Mutating a nanobody against a SnoaL-like polyketide cyclase

The starting design was a 113-residue nanobody that sat mainly against loops of its target, a SnoaL-like polyketide cyclase (possibly just one domain of it). Every structure and effect here was predicted, with no binding measurements involved.

Target: MTTPAELAERARQRWNAGDLPGYLELYAEDLRFHGVEPGPMDKAAVAAFYGQFWSAMGAPGRPNPHLEFHQQLTDGDMFACRFVVSGEHHGDFMGVPATGRPYEIGGVTIMRFRGDQVVERWTTADFLGLMVQLGAVPAPAMA

Starting nanobody: QVQLQESGGGLVQAGGSLRLSCAASGNTSIIFIIGWYRQAPGKEREFVAAINYLGSANYADSVKGRFTISRDNAKNTVYLQMNSLKPEDTAVYYCASWFTNYWGQGTQVTVSS

Here is the predicted structure of the unmutated complex.
């Protein structure tokens, strides 16, 4: 049987191969995805968000940002990891015009599987850090 | 910690107007996108409009041309101007922050025919 970790890794490989439709096969049709919009996104909203992200934030010479998985944990039907997404800001994203700057977004995600697909995902990604890197907001004051 | 507080709801006749406010307090430097959402009894919460910190706005198709979202960064407040109101706009309206998932408590809008 394919484990949650193996399924997530297959999706990561599809993402890094520039295959967004193939990456999206990870998700069930009744997906609930938390951590971007207030409240959960469904599969169509996730596809739209990643389409916008890819169109503006890809790695040099490819449509996709680069996706890394680091510390990984599996428990039953759950998979969690620390991830890093990187690329260059070459298009309009979230109302920020292209800056040409490289960026790196770190985060943590937890995926709950049903069979071979994710039915719920909780993600915390450093979008504040992204906006600071793009020069769109000032760095927070050190306490 | 961020607190969001809606105001400006009420009862209005069809064709009328209301202006909703969403005041943000606390550590507002982490608020990039504020959206308005609404929920009618027995229905799922739905997206209405959103505005980013640079003033770029997006709208649901059902409200385009009738609703305008704006922000006053000096007051940390986002506004939703609602014109040409219809009975189907009746709902509790919430403001909420993207990525950080802060929600206001909601304000009732009732549009009578």
């Amino acid at each position: 049987m394919t484990t949650p970790a193996e399924l997530a890794e297959r999706a990561r490989q599809r993402w890094n191969a520039g295959d967004l439709p193939g990456y999206l096969e990870l998700y069930a049709e009744d997906l609930r995805f938390h951590g971007v919009e207030p409240g959960p996104m469904d599969k169509a909203a996730v596809a739209a968000f990643y389409g916008q992200f890819w169109s503006a934030m890809g790695a040099p010479g490819r449509p996709n940002p680069h996706l890394e998985f680091h510390q990984q944990l599996t428990d039953g039907d759950m998979f969690a990891c620390r991830f890093v997404v990187s690329g260059e800001h070459h298009g309009d994203f979230m109302g920020v015009p292209a800056t040409g700057r490289p960026y790196e977004i770190g985060g943590v995600t937890i995926m709950r599987f049903r069979g071979d697909q994710v039915v719920e995902r909780w993600t915390t990604a450093d979008f504040l850090g992204l906006m600071v890197q793009l020069g769109a907001v000032p760095a927070p004051a050190m306490a | 910690q961020v607190q969001l507080q809606e105001s400006g709801g009420g009862l209005v006749q069809a064709g009328g107007s209301l202006r909703l406010s969403c005041a943000a307090s606390g550590n507002t430097s982490i608020i990039f996108i504020i959206g308005w959402y609404r929920q009618a009894p027995g229905k799922e919460r739905e997206f209405v409009a959103a505005i980013n910190y640079l003033g770029s706005a997006n709208y649901a198709d059902s409200v385009k041309g009738r609703f305008t979202i704006s922000r006053d960064n000096a007051k940390n407040t986002v506004y939703l101007q609602m014109n040409s109101l219809k009975p189907e706009d009746t709902a509790v309206y919430y403001c909420a922050s993207w990525f950080t998932n802060y929600w206001g408590q909601g304000t009732q809008v009732t549009v009578s025919s």

Numbering runs sequentially along each chain, without an antibody scheme. In CDR3, W98 and F99 lay against the target's V36 and M94, while A96 and framework residues Y37 and W103 gathered around its P38. CDR1 placed F32 on the target's L128, M131 and V137, and I33 on its M94. In CDR2, N52 hydrogen-bonded to the target's M94 backbone, and Y53 rested on its A136 and V137. Each trial mutated the baseline, meaning the best nanobody so far.

Trial 1. A to W at position 96, in CDR3, was predicted to leave the nanobody less able to bind. The alanine had rested against the target's P38, and the variant had no reliable pose. With other binder side chains already around that proline, there was probably no room for an indole.

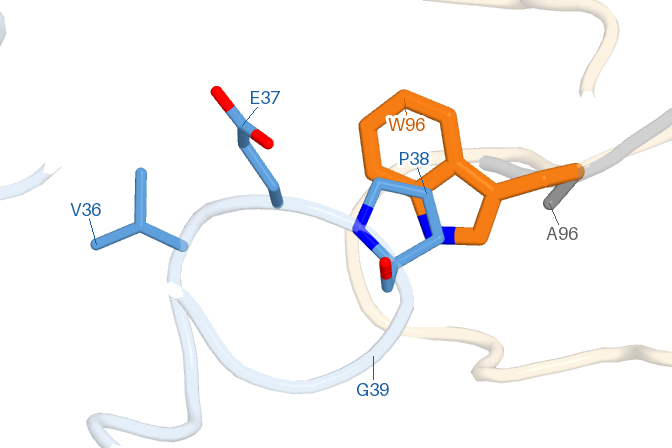
A to W at position 96, overlaid on the earlier pose near target V36 to G39, with the old side chain gray, the new one orange and target residues blue. Throughout, dashed lines are the polar contacts of just the one model drawn; the discussion ignores those that don't recur across predictions.

Trial 2. S to W at position 97, also in CDR3, produced weaker predicted binding. The serine had only grazed the target's P38. Tryptophan offered more surface, but no convincing binding arrangement emerged, perhaps because it disturbed the loop.

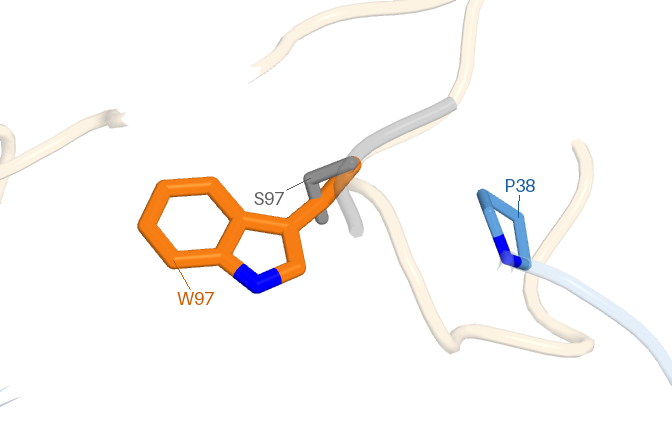
S to W at position 97, overlaid on the earlier pose beside target P38.

Trial 3. Under S to I at position 97, computed affinity went down. The light touch on the target's P38 again gave way to an uncertain placement. Both replacements were larger and more hydrophobic than serine, suggesting that this spot suited something small or polar.

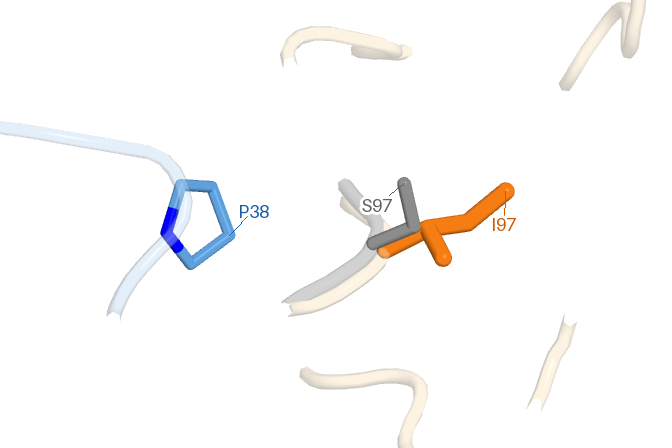
S to I at position 97, beside target P38.

Trial 4. F to Y at position 99, in CDR3, was expected to make the nanobody a poorer binder. F99 had made a backbone-to-backbone hydrogen bond with the target's V36 and nestled against its V36, M94 and F127. The tyrosine variant could not be placed reliably, possibly because its hydroxyl fitted badly in this snug, greasy site.

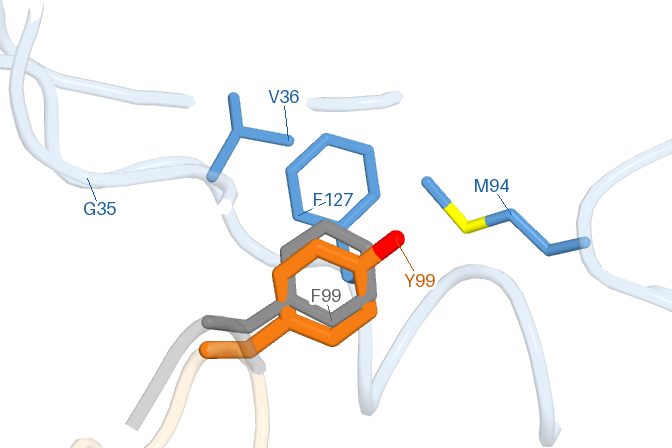
F to Y at position 99, with target G35, V36, M94 and F127.

Trial 5. N to D at position 101, in CDR3, gave tighter binding in the model. Aspartate kept the asparagine's hydrogen bond to the target's G39 backbone, and the binder's F32 picked up contact with the target's A136. A carboxylate can be a stronger acceptor for a backbone NH than an amide, which may have helped. This became the baseline.

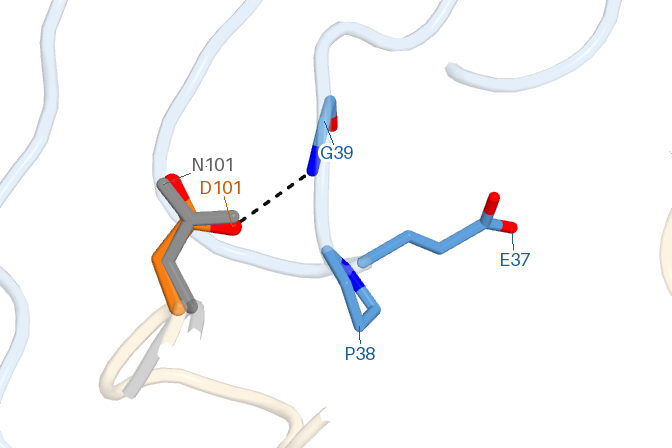
N to D at position 101, with target E37, P38 and G39.

Trial 6. With N to I at position 52, in CDR2, predicted affinity fell sharply. Isoleucine's side chain could not replace the asparagine's hydrogen bond to the target's M94 backbone, and the variant found no dependable pose. That bond likely helped anchor CDR2.

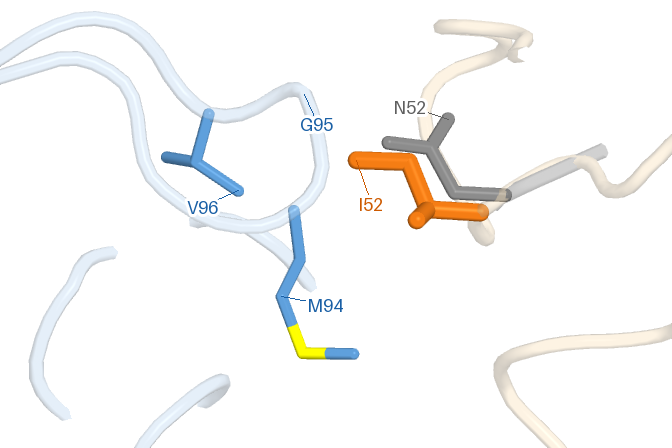
N to I at position 52, with target M94, G95 and V96.

Trial 7. L to F at position 54, in CDR2, was predicted to leave the nanobody much less able to bind. Leucine had leaned on the target's A136, whereas the variant's position was unresolved. A rigid ring may have fitted that spot less well than a branched chain.

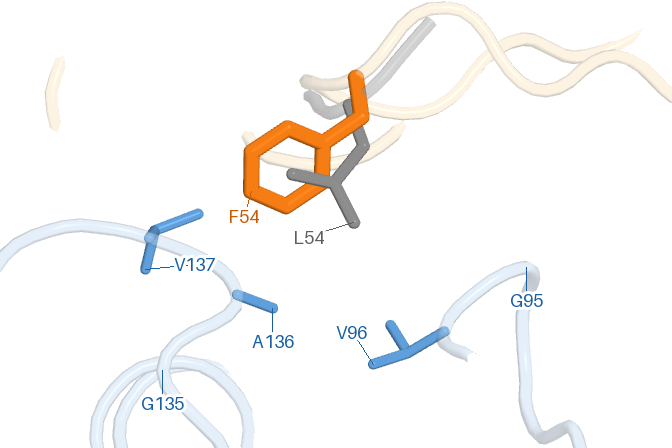
L to F at position 54, with target G95, V96 and G135 to V137.

Trial 8. T to F at position 100, in CDR3, weakened the modelled binding. Neither residue made a lasting contact with the target, although the binder's D101 newly touched the target's P38. The contacts did not explain the loss.

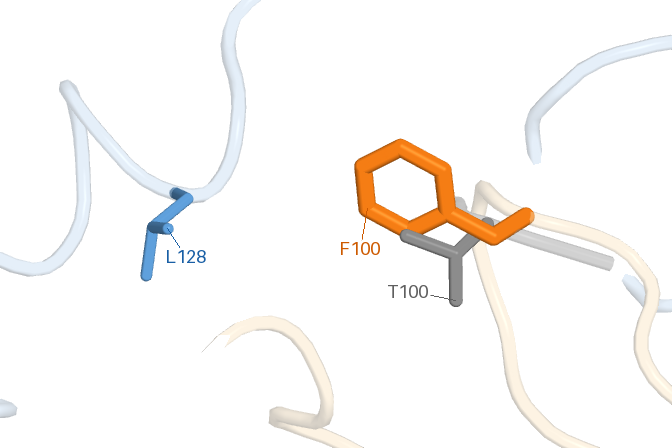
T to F at position 100, near target L128.

Trial 9. Under F to A at position 32, L to A at position 54 and W to H at position 98 together, computed affinity dropped steeply. F32 had covered the target's V96, M131, A136 and V137, L54 had touched its A136, and W98 had spanned its V36, E37, P38 and M94. No credible pose remained. Shrinking hydrophobic side chains in every CDR probably removed too much packing, but no single mutation could be blamed.

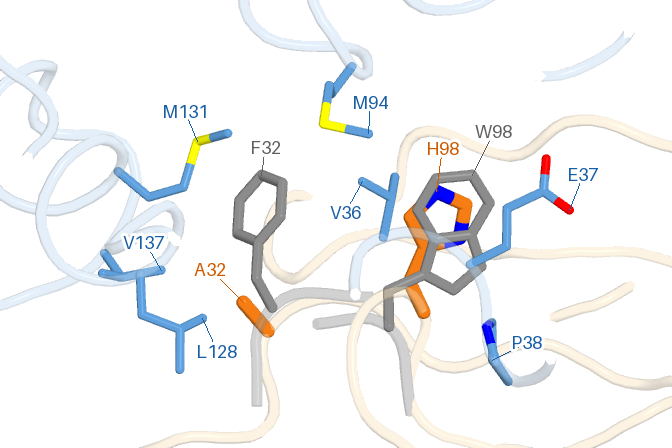
F to A at position 32 and W to H at position 98, overlaid on the earlier pose with target V36 to P38, M94, L128, M131 and V137.

Trial 10. S to L at position 56, in CDR2, was expected to impair binding badly. The serine had just brushed the target's G95, and the leucine variant lacked a trustworthy pose. Glycine leaves its backbone exposed, so a bulky, nonpolar neighbour may have crowded it.

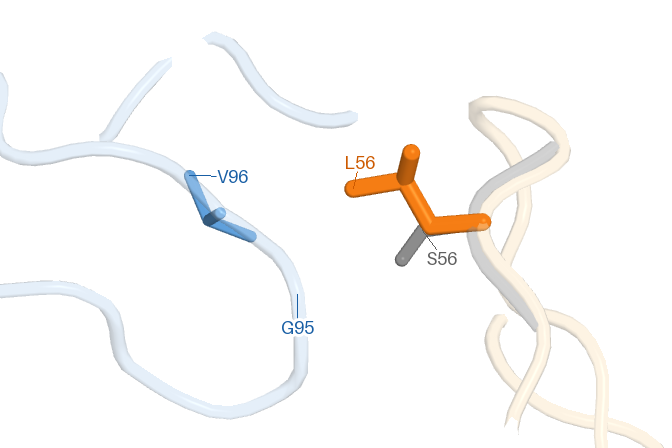
S to L at position 56, overlaid on the earlier pose with target G95 and V96.

Trial 11. S to R at position 29, I to S at position 30 and N to K at position 58 together produced tighter predicted binding. In CDR1, position 29 went from no stable contact to skimming the target's L128, P138, A139 and P140, while position 30 loosened from packing on that L128 to grazing it. Position 58, in CDR2, stayed clear of the target. Added positive charge might have suited this acidic protein, but no salt bridge appeared and no mutation was tested alone. All three entered the baseline.

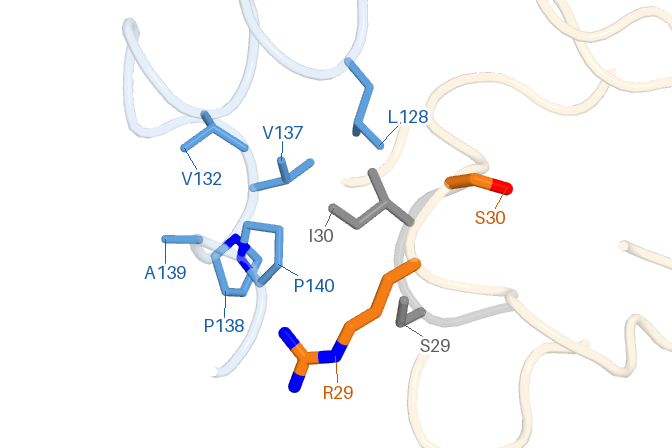
S to R at position 29 and I to S at position 30, with target L128, V132 and V137 to P140.

Trial 12. With F to L at position 99, modelled affinity went down substantially. The phenylalanine's hold on the target's V36, M94 and F127 gave way to an undetermined pose. Leucine is hydrophobic too, so this result and the tyrosine one suggested that the site needed phenylalanine's particular size and shape.

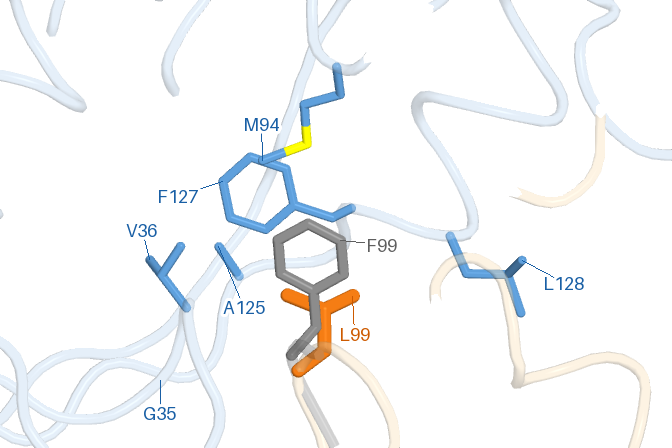
F to L at position 99, overlaid on the earlier pose with target G35, V36, M94, A125, F127 and L128.

Trial 13. I to L at position 31, in CDR1, was predicted to leave the nanobody better able to bind. Neither side chain touched the target consistently, so the contacts offered no explanation, though an effect on loop shape was possible. The leucine was carried forward.

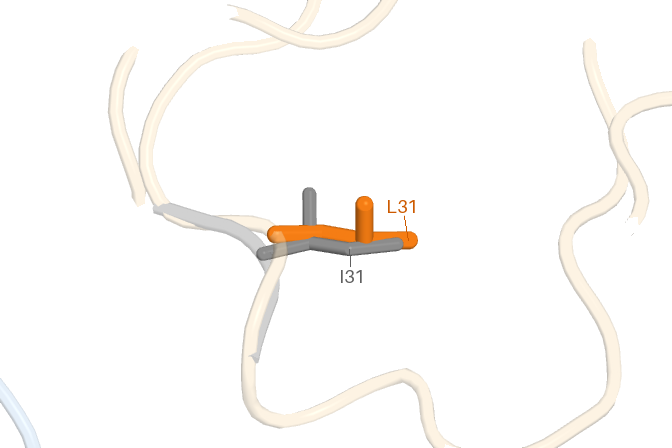
I to L at position 31, with no target residue close enough to draw.

Trial 14. N to H at position 52 gave much weaker computed binding. By then the asparagine was hydrogen-bonding to the backbone of both M94 and G95 on the target, whereas histidine packed against its V96 and M131. The binder's F32 also shifted, gaining the target's F127 and L128 and losing its A136. As with isoleucine, the missing backbone bonds were the likely cause, and fresh packing did not compensate.

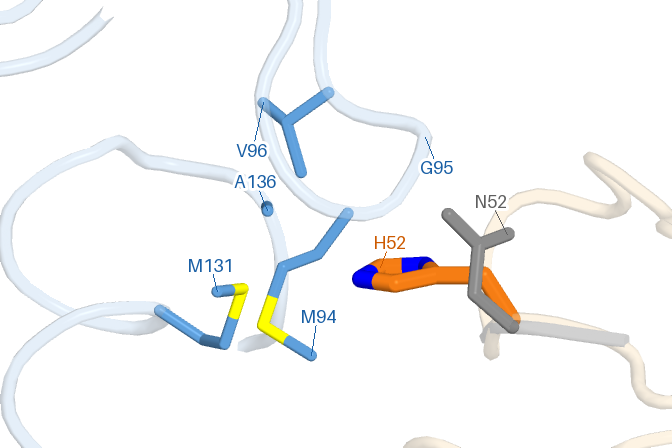
N to H at position 52, with target M94 to V96, M131 and A136.

Trial 15. Under D to F at position 101, predicted affinity fell a long way. The ring lay against the target's G35, E37 and P38 but gave up the hydrogen bond to its G39. The binder's R29 gained a bond to the target's A139 backbone, while N52 lost the one to G95. Asparagine and aspartate had both reached the target's G39, so that polar link seemed worth more than the added surface.

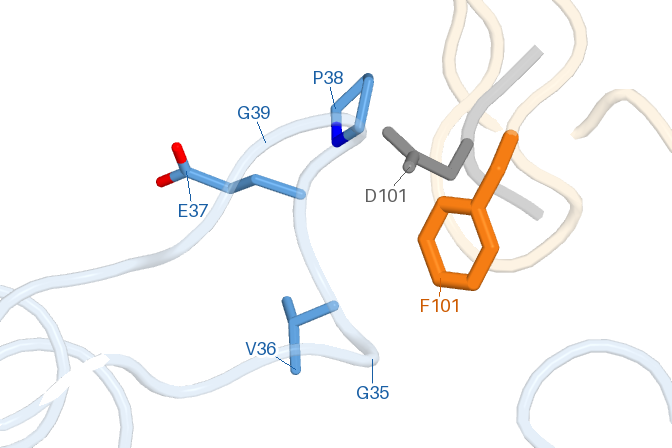
D to F at position 101, with target G35 to G39.

Trial 16. R to W at position 29, F to L at position 32 and N to I at position 52 together were expected to leave a far poorer binder. R29 had lightly touched the target's L128, P140 and A141, F32 had sat on its M131, A136 and V137, and N52 had bonded to its M94 and G95 backbone. The variant settled into no clear pose. Isoleucine at 52 had already been very costly alone, so little could be inferred about the other mutations.

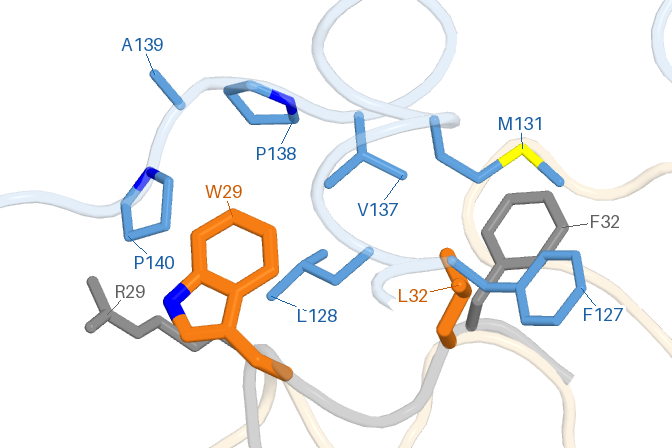
F to L at position 32 and R to W at position 29, with target F127, L128, M131 and V137 to P140.

Trial 17. F to Y at position 99, repeated on the current baseline, produced much weaker predicted binding. F99 had still been bonded to the target's V36 backbone and tucked against its V36, M94 and F127, and tyrosine again left the placement uncertain. The intervening mutations had apparently not made this site any more tolerant of a hydroxyl.

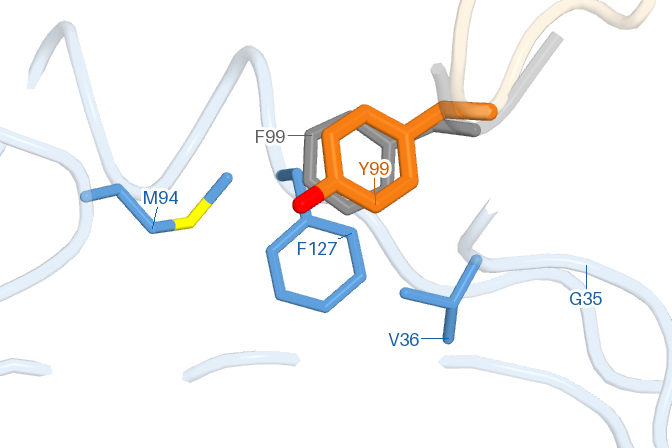
F to Y at position 99 on the later baseline, with target G35, V36, M94 and F127.

The best design overall came from trial 13. It carried S to R at position 29, I to S at 30, I to L at 31, N to K at 58 and N to D at 101. It was predicted to bind far better than the starting nanobody, with moderate confidence in the modelled interface.

Final nanobody: QVQLQESGGGLVQAGGSLRLSCAASGNTRSLFIIGWYRQAPGKEREFVAAINYLGSAKYADSVKGRFTISRDNAKNTVYLQMNSLKPEDTAVYYCASWFTDYWGQGTQVTVSS

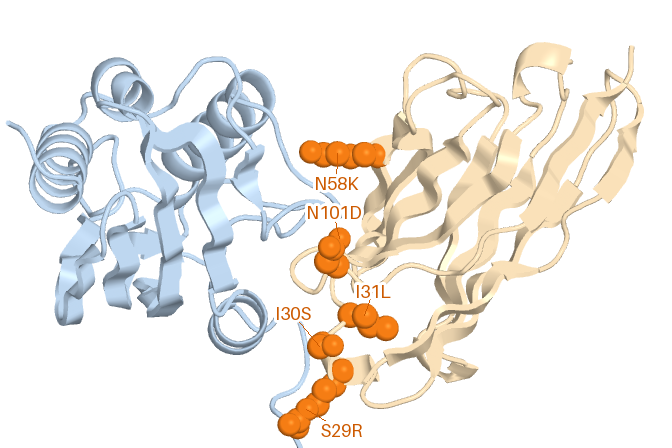
The whole final complex, with the target pale blue, the binder pale orange and side chains that differ from the start as orange spheres.

For this target, the predictions favored a closely fitted hydrophobic core flanked by polar links to loop backbone. The core had phenylalanine at binder position 99 against the target's V36, M94 and F127, with W98 alongside, and A96, Y37 and W103 around the target's P38. The binder's F32, Y53 and L54 covered the patch around the target's A136 and V137, although F32 and W98 were only ever changed in combinations. The polar links were best made by asparagine at 52, to the target's M94 and G95, and aspartate at 101, to its G39.

The predictions went against adding bulk at binder positions 54, 56, 96, 97 and 100, replacing F99 even with a similar residue, or trading backbone hydrogen bonds for packing. They favored keeping the core intact and making conservative or peripheral changes around it.